Designing a nanobody against the BolA-like protein IbaG

The site on the acid stress-induced BolA-like protein IbaG/YrbA, from Gammaproteobacteria, posed a mixed chemical problem. Its strands and an adjoining helix set aromatic side chains among charged and polar ones, so a binder had to cover greasy surface while accommodating groups that would otherwise be in water. All structures and binding effects here were computed, not measured, and may be mistaken.

Target: MSADEVKALLEQALPDTTFEVEGGGAKFSVRAIGDIFAGKRPVQRQQTIYGVLNDKIASGEIHAVTMALFTPDEWSAQEN

Starting nanobody: QVQLVESGGGLVQPGGSLRLSCAASRSLSDFINVGWYRQAPGKERESVASHWEGFPIRYADSVKGRFTISRDNAKNTVYLQMNSLKPEDTAVYYCTTLLKGGTERSWGQGTQVTVSS

Residues are numbered sequentially along each chain, not by an antibody scheme. Every substitution was in the nanobody, and each mutant was made from and compared with the best design so far, called the reference.

Mutant 1. Isoleucine 32 to tyrosine was paired with threonine 103 to valine. Ile32, in CDR1, grazed the target's Thr66, Met67 and Ala68, while Thr103, in CDR3, lay against its Phe70 and Glu74 and made a backbone hydrogen bond to its Gln78. With both made, the predicted interaction was about preserved, and the reference stayed. Tyr32 packed on Met67 and Ala68 and hydrogen-bonded to the Met67 backbone, and Val103 kept threonine's contacts. The nanobody's Glu53 lost touch with Thr66, perhaps offsetting any gain.

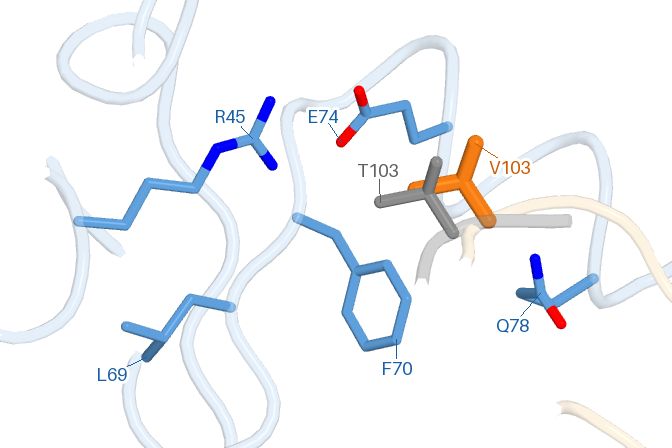
Threonine 103 to valine near the target's Phe70, Glu74 and Gln78, with the old side chain gray, the new one orange and target residues blue. Throughout, dashed lines are the polar contacts of just the one model drawn; the text goes by what most predictions agree on, which may be fewer bonds.

Mutant 2. Glutamate 53 to asparagine and proline 56 to methionine both fell in CDR2. Glu53 bonded through its backbone to the target's Ser29 and rested on Thr66, and Pro56 touched the target's Glu22. The pair was predicted to render the binder far less potent. No reliable complex emerged. Losing proline may have loosened the loop, though either substitution could have been responsible.

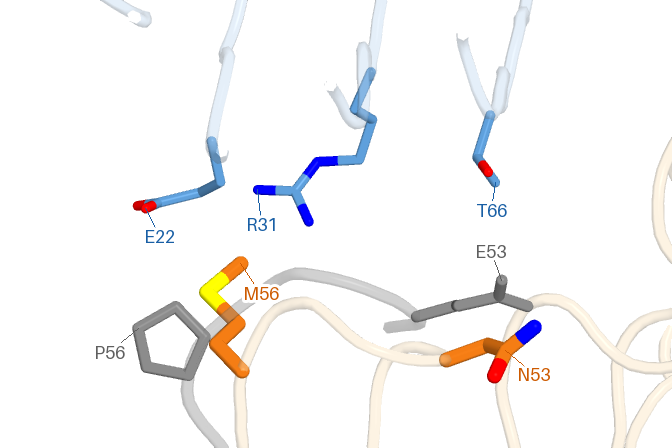
Proline 56 to methionine and glutamate 53 to asparagine, overlaid on the reference pose, with the target's Glu22, Arg31 and Thr66.

Mutant 3. Phenylalanine 55 to glutamine came with threonine 103 to lysine. Phe55, in CDR2, spread across the target's Glu20, Glu22, Ser29, Val30 and Arg31, and Thr103 sat on its Phe70 and Glu74. In the model this mutant bound far more weakly, without a well-defined position. Glutamine probably could not cover the strands as a flat ring did, and lysine brought charge beside an aromatic surface.

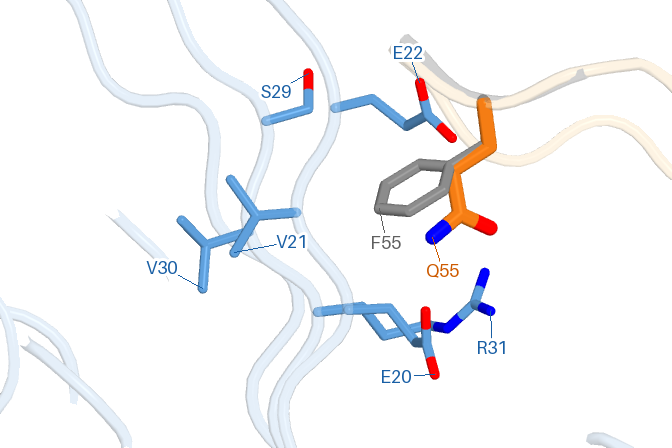
Phenylalanine 55 to glutamine, overlaid on the reference pose, with the target's Glu20 to Glu22 and Ser29 to Arg31.

Mutant 4. Glycine 54 to glutamine was combined with threonine 103 to glutamate. Gly54, in CDR2, just brushed the target's Glu22 and Ser29, and Thr103 adjoined its Phe70 and Glu74. Given these substitutions, the mutant was expected to fall far short of the reference. Its placement was uncertain. A carboxylate might have been repelled by Glu74, or the CDR2 turn might have needed glycine's flexibility.

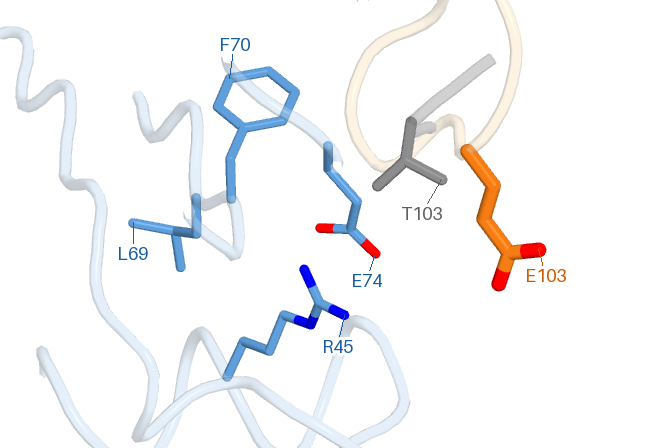
Threonine 103 to glutamate, overlaid on the reference pose, with the target's Arg45, Leu69, Phe70 and Glu74.

Mutant 5. Leucine 99 to glutamate accompanied threonine 103 to valine, both in CDR3. Leu99 had no persistent target contact, whereas Thr103 met the target's Phe70, Glu74 and Gln78. Predicted affinity improved, and this became the reference. Glu99 remained off the target and Val103 kept the same partners, so the contacts did not explain the gain. Valine's methyl, replacing a hydroxyl, may have suited Phe70, but neither substitution was tested alone.

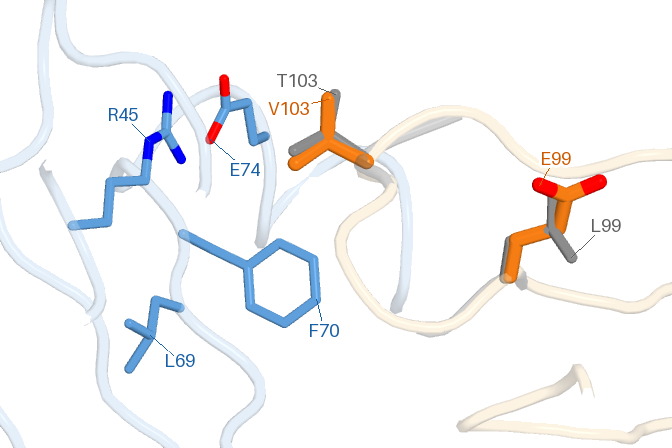
Threonine 103 to valine and leucine 99 to glutamate, with the target's Arg45, Leu69, Phe70 and Glu74.

Mutant 6. Tryptophan 52 to methionine altered a CDR2 residue that lay against the target's Arg31, Ala68, Phe70, Trp75 and Gln78. Once it was made, the modelled interaction was severely undermined, leaving no trustworthy binding mode. The indole had spanned strand and helix residues, and a slim, flexible methionine presumably could not fill that space, hydrophobic though it was.

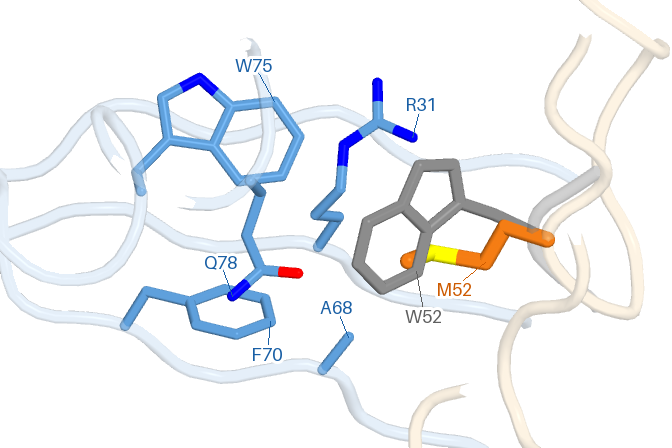
Tryptophan 52 to methionine, overlaid on the reference pose, with the target's Arg31, Ala68, Phe70, Trp75 and Gln78.

Mutant 7. Arginine 58 to glutamate reversed the charge of a CDR2 residue with no lasting target contact. The prediction was a more potent binder, which became the reference. Glu58 formed a salt bridge with the target's Arg31, although the nanobody's Trp52 lost its contact with Gln78. Replacing a like charge near Arg31 with an opposite one was the likely benefit.

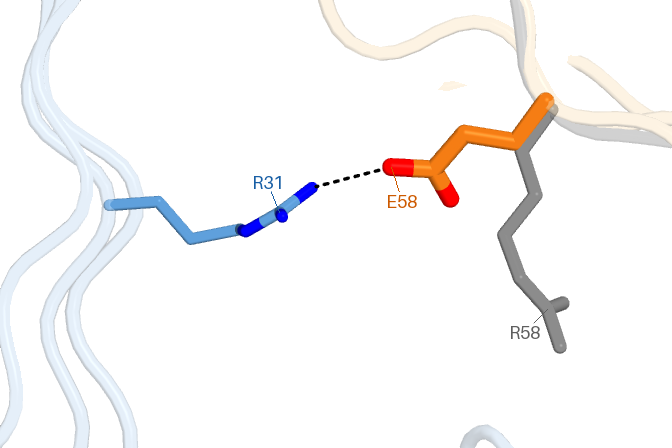
Arginine 58 to glutamate, with the target's Arg31.

Mutant 8. Glutamate 53 to tyrosine and glutamate 58 to tryptophan replaced the residue touching the target's Ser29 and Thr66 and the one paired with its Arg31. This mutant was computed to bind far more weakly and could not be placed with confidence. Tryptophan could not supply the salt bridge, and two large rings may have crowded the interface.

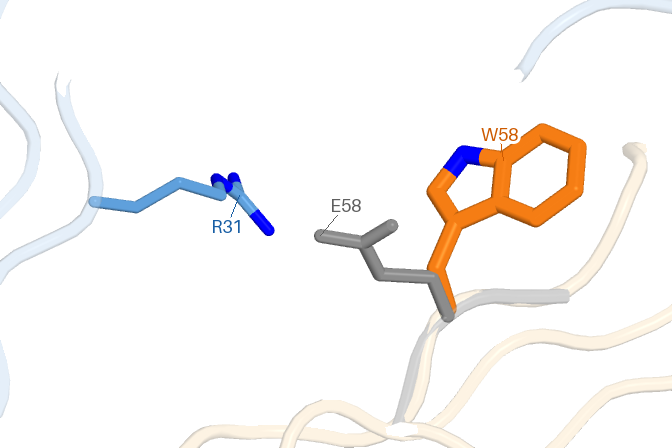
Glutamate 58 to tryptophan, overlaid on the reference pose, with the target's Arg31.

Mutant 9. Glutamate 58 to arginine was joined by lysine 100 to tyrosine. Glu58 paired with the target's Arg31, while Lys100, in CDR3, made no consistent contact. Given both, predicted binding fell far below the reference. Tyr100 reached the target's Thr66 and the nanobody's Ile32 settled on Ala68, but Arg58 found no partner. The lost salt bridge probably contributed, in keeping with mutant 7, though Tyr100 may have had its own cost.

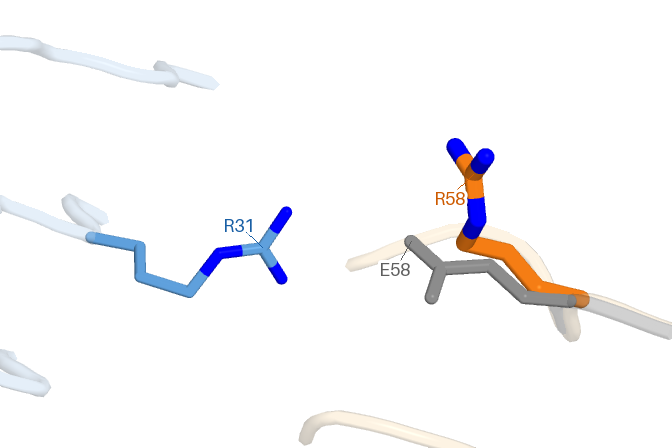
Glutamate 58 to arginine, with the target's Arg31.

Mutant 10. Phenylalanine 55 to tyrosine came with arginine 105 to glutamine. Phe55 covered the target's strands at Glu20 to Glu22 and Ser29 to Arg31, and Arg105, in CDR3, hydrogen-bonded to its Gln78. Predicted affinity was greatly diminished, with no dependable arrangement of the chains. The added hydroxyl may not have fitted, or the shorter glutamine may not have reached Gln78.

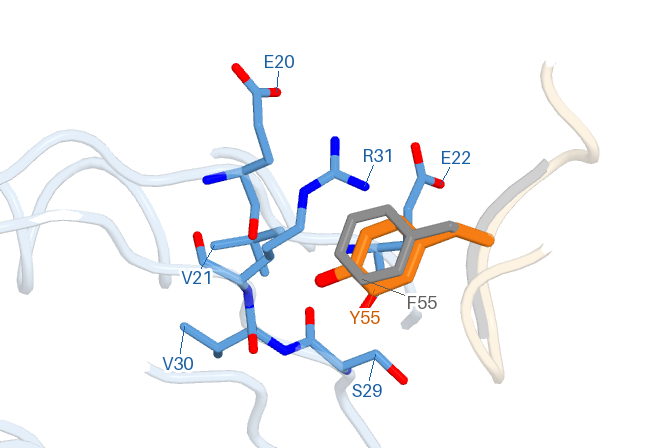
Phenylalanine 55 to tyrosine, overlaid on the reference pose, with the target's Glu20 to Glu22 and Ser29 to Arg31.

Mutant 11. Glutamate 53 to isoleucine and arginine 105 to phenylalanine changed residues touching the target's Ser29 and Thr66 and its Gln78, respectively. Once both were made, the computed interaction was badly weakened, and the binding position was unresolved. Phenylalanine had no side-chain donor for Gln78, and branched isoleucine might have disturbed the backbone bond to Ser29.

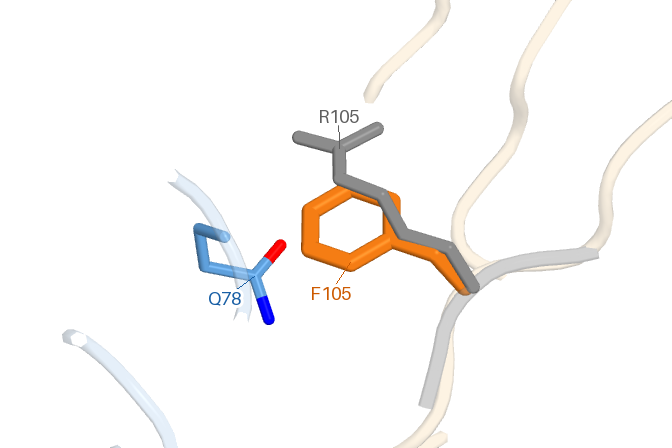
Arginine 105 to phenylalanine, overlaid on the reference pose, with the target's Gln78.

Mutant 12. Glycine 54 to arginine was paired with arginine 105 to leucine. Gly54 skimmed the target's Glu22 and Ser29, and Arg105 bonded to its Gln78. These were predicted to make the binder much less potent. No convincing complex formed, despite the positive charge offered near Glu22. Lack of room at position 54 or loss of the Gln78 bond could have accounted for this.

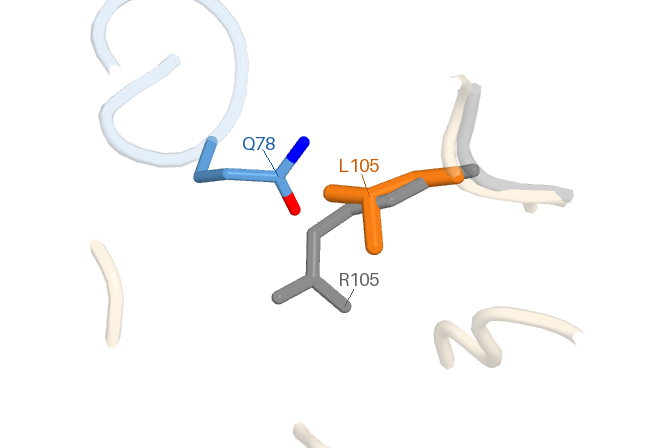
Arginine 105 to leucine, overlaid on the reference pose, with the target's Gln78.

Mutant 13. Glycine 54 to aspartate accompanied valine 103 to isoleucine. Gly54 lay by the target's Glu22 and Ser29, and Val103 contacted its Phe70, Glu74 and Gln78. This mutant bound far more weakly in the model, and its orientation was unclear. Aspartate may have been repelled by Glu22 or strained the turn, but isoleucine's extra carbon could not be excluded as a cause.

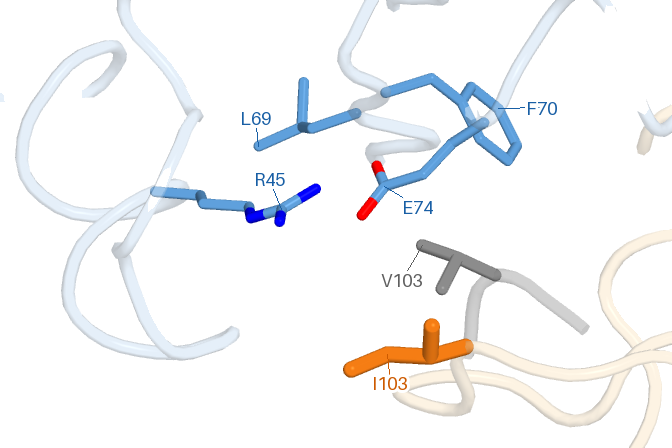
Valine 103 to isoleucine, overlaid on the reference pose, with the target's Arg45, Leu69, Phe70 and Glu74.

Mutant 14. Valine 34 to isoleucine was combined with leucine 98 to isoleucine. Val34, in CDR1, had no steady contact, and Leu98, in CDR3, rested on the target's Phe70. Given these, the mutant was expected to surpass the reference, and it took that place. Ile34 stayed off the target, while Ile98 packed on Gln78 instead of Phe70. The nanobody's Trp52 regained Gln78, and its Arg105 and framework Tyr37 added hydrogen bonds to the backbones of Gln78 and Glu79, respectively, although Val103 lost its bond to Gln78. Together the substitutions seemed to seat the target's last helix more snugly.

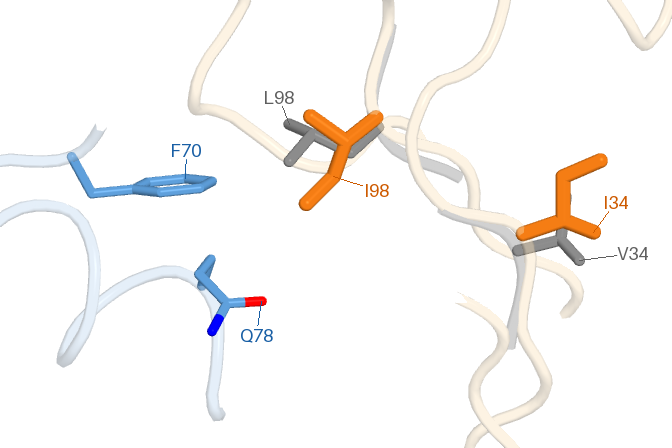
Leucine 98 to isoleucine and valine 34 to isoleucine, with the target's Phe70 and Gln78.

Mutant 15. Proline 56 to glutamine came with valine 103 to arginine. Pro56 touched the target's Glu22, and Val103 its Phe70 and Glu74. Predicted affinity dropped steeply, and the model settled on no clear complex. Arginine may have been too long, or repelled by the target's nearby Arg45, and CDR2 again lost proline's rigidity.

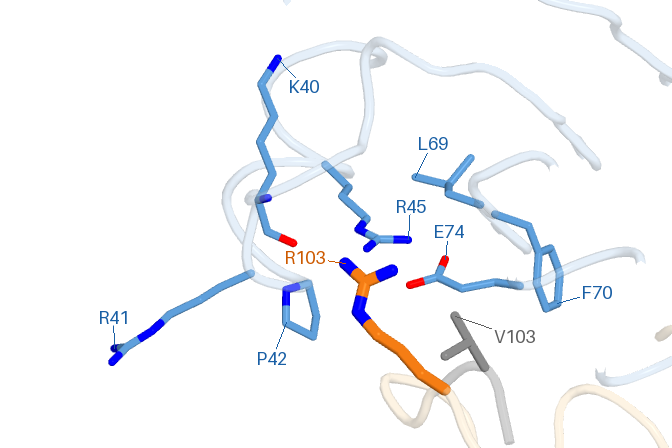
Valine 103 to arginine, overlaid on the reference pose, with target residues including Arg41, Arg45, Phe70 and Glu74.

Mutant 16. Isoleucine 98 to valine and arginine 105 to phenylalanine altered two residues packed on the target's Gln78, with Arg105 also bonding to its side chain and backbone. Once both were made, the predicted interaction was heavily undermined, and the docking was unreliable. Gln78 probably lost both nonpolar cover and a hydrogen-bond donor.

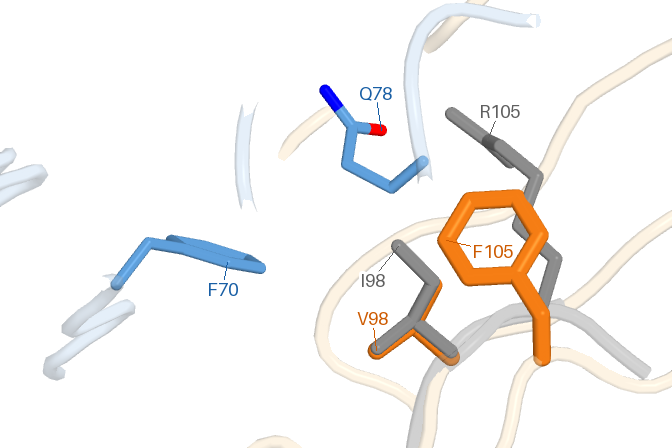
Arginine 105 to phenylalanine and isoleucine 98 to valine, overlaid on the reference pose, with the target's Phe70 and Gln78.

Mutant 17. Isoleucine 32 to tyrosine was made alone, replacing a residue that now packed on the target's Ala68. It was predicted to leave the binder far less potent. Tyr32 lay on Thr66, Met67 and Ala68 and bonded to the Met67 backbone, but the nanobody's Tyr37 lost its bond to Glu79 and Trp52 lost Gln78. The ring may have shifted the binder away from the helix. Those two contacts had arrived with mutant 14, which might explain why tyrosine had been tolerated in mutant 1.

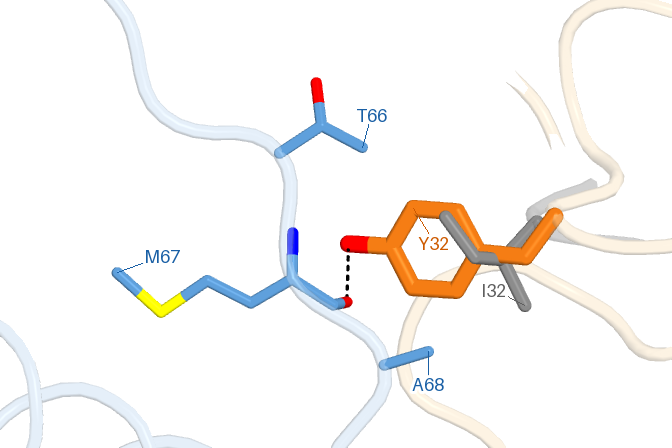
Isoleucine 32 to tyrosine, with the target's Thr66, Met67 and Ala68.

The best design was mutant 14, carrying valine 34 to isoleucine, arginine 58 to glutamate, leucine 98 to isoleucine, leucine 99 to glutamate and threonine 103 to valine. It was predicted to bind far better than the starting nanobody, with a confidently modelled interface.

Final nanobody: QVQLVESGGGLVQPGGSLRLSCAASRSLSDFINIGWYRQAPGKERESVASHWEGFPIEYADSVKGRFTISRDNAKNTVYLQMNSLKPEDTAVYYCTTIEKGGVERSWGQGTQVTVSS

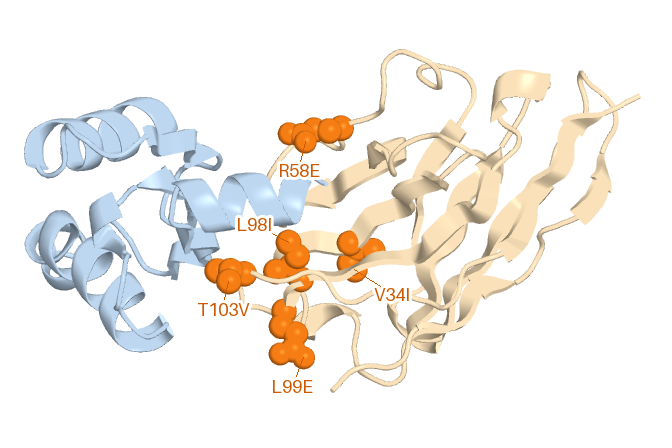
The whole final complex, with the target pale blue, the binder pale orange and side chains differing from the start as orange spheres.

The predictions favored an aromatic core in CDR2, with Trp52 spanning the target's Arg31, Ala68, Phe70 and Trp75, Phe55 lying across its strands, and an acid at position 58 to meet its Arg31. At the target's last helix, they favored a small uncharged residue at binder position 103, isoleucine at 98 (tested only with Ile34), and hydrogen bonds from Arg105 and Tyr37 to the target's Gln78 and Glu79.

They argued most directly against methionine at binder position 52, arginine at 58 and, in the final design, tyrosine at 32, despite its added contacts. Charge at 103 and replacement of Glu53, Gly54, Phe55, Pro56 or Arg105 also went with large predicted losses, but only in double mutants, so their individual costs remained uncertain.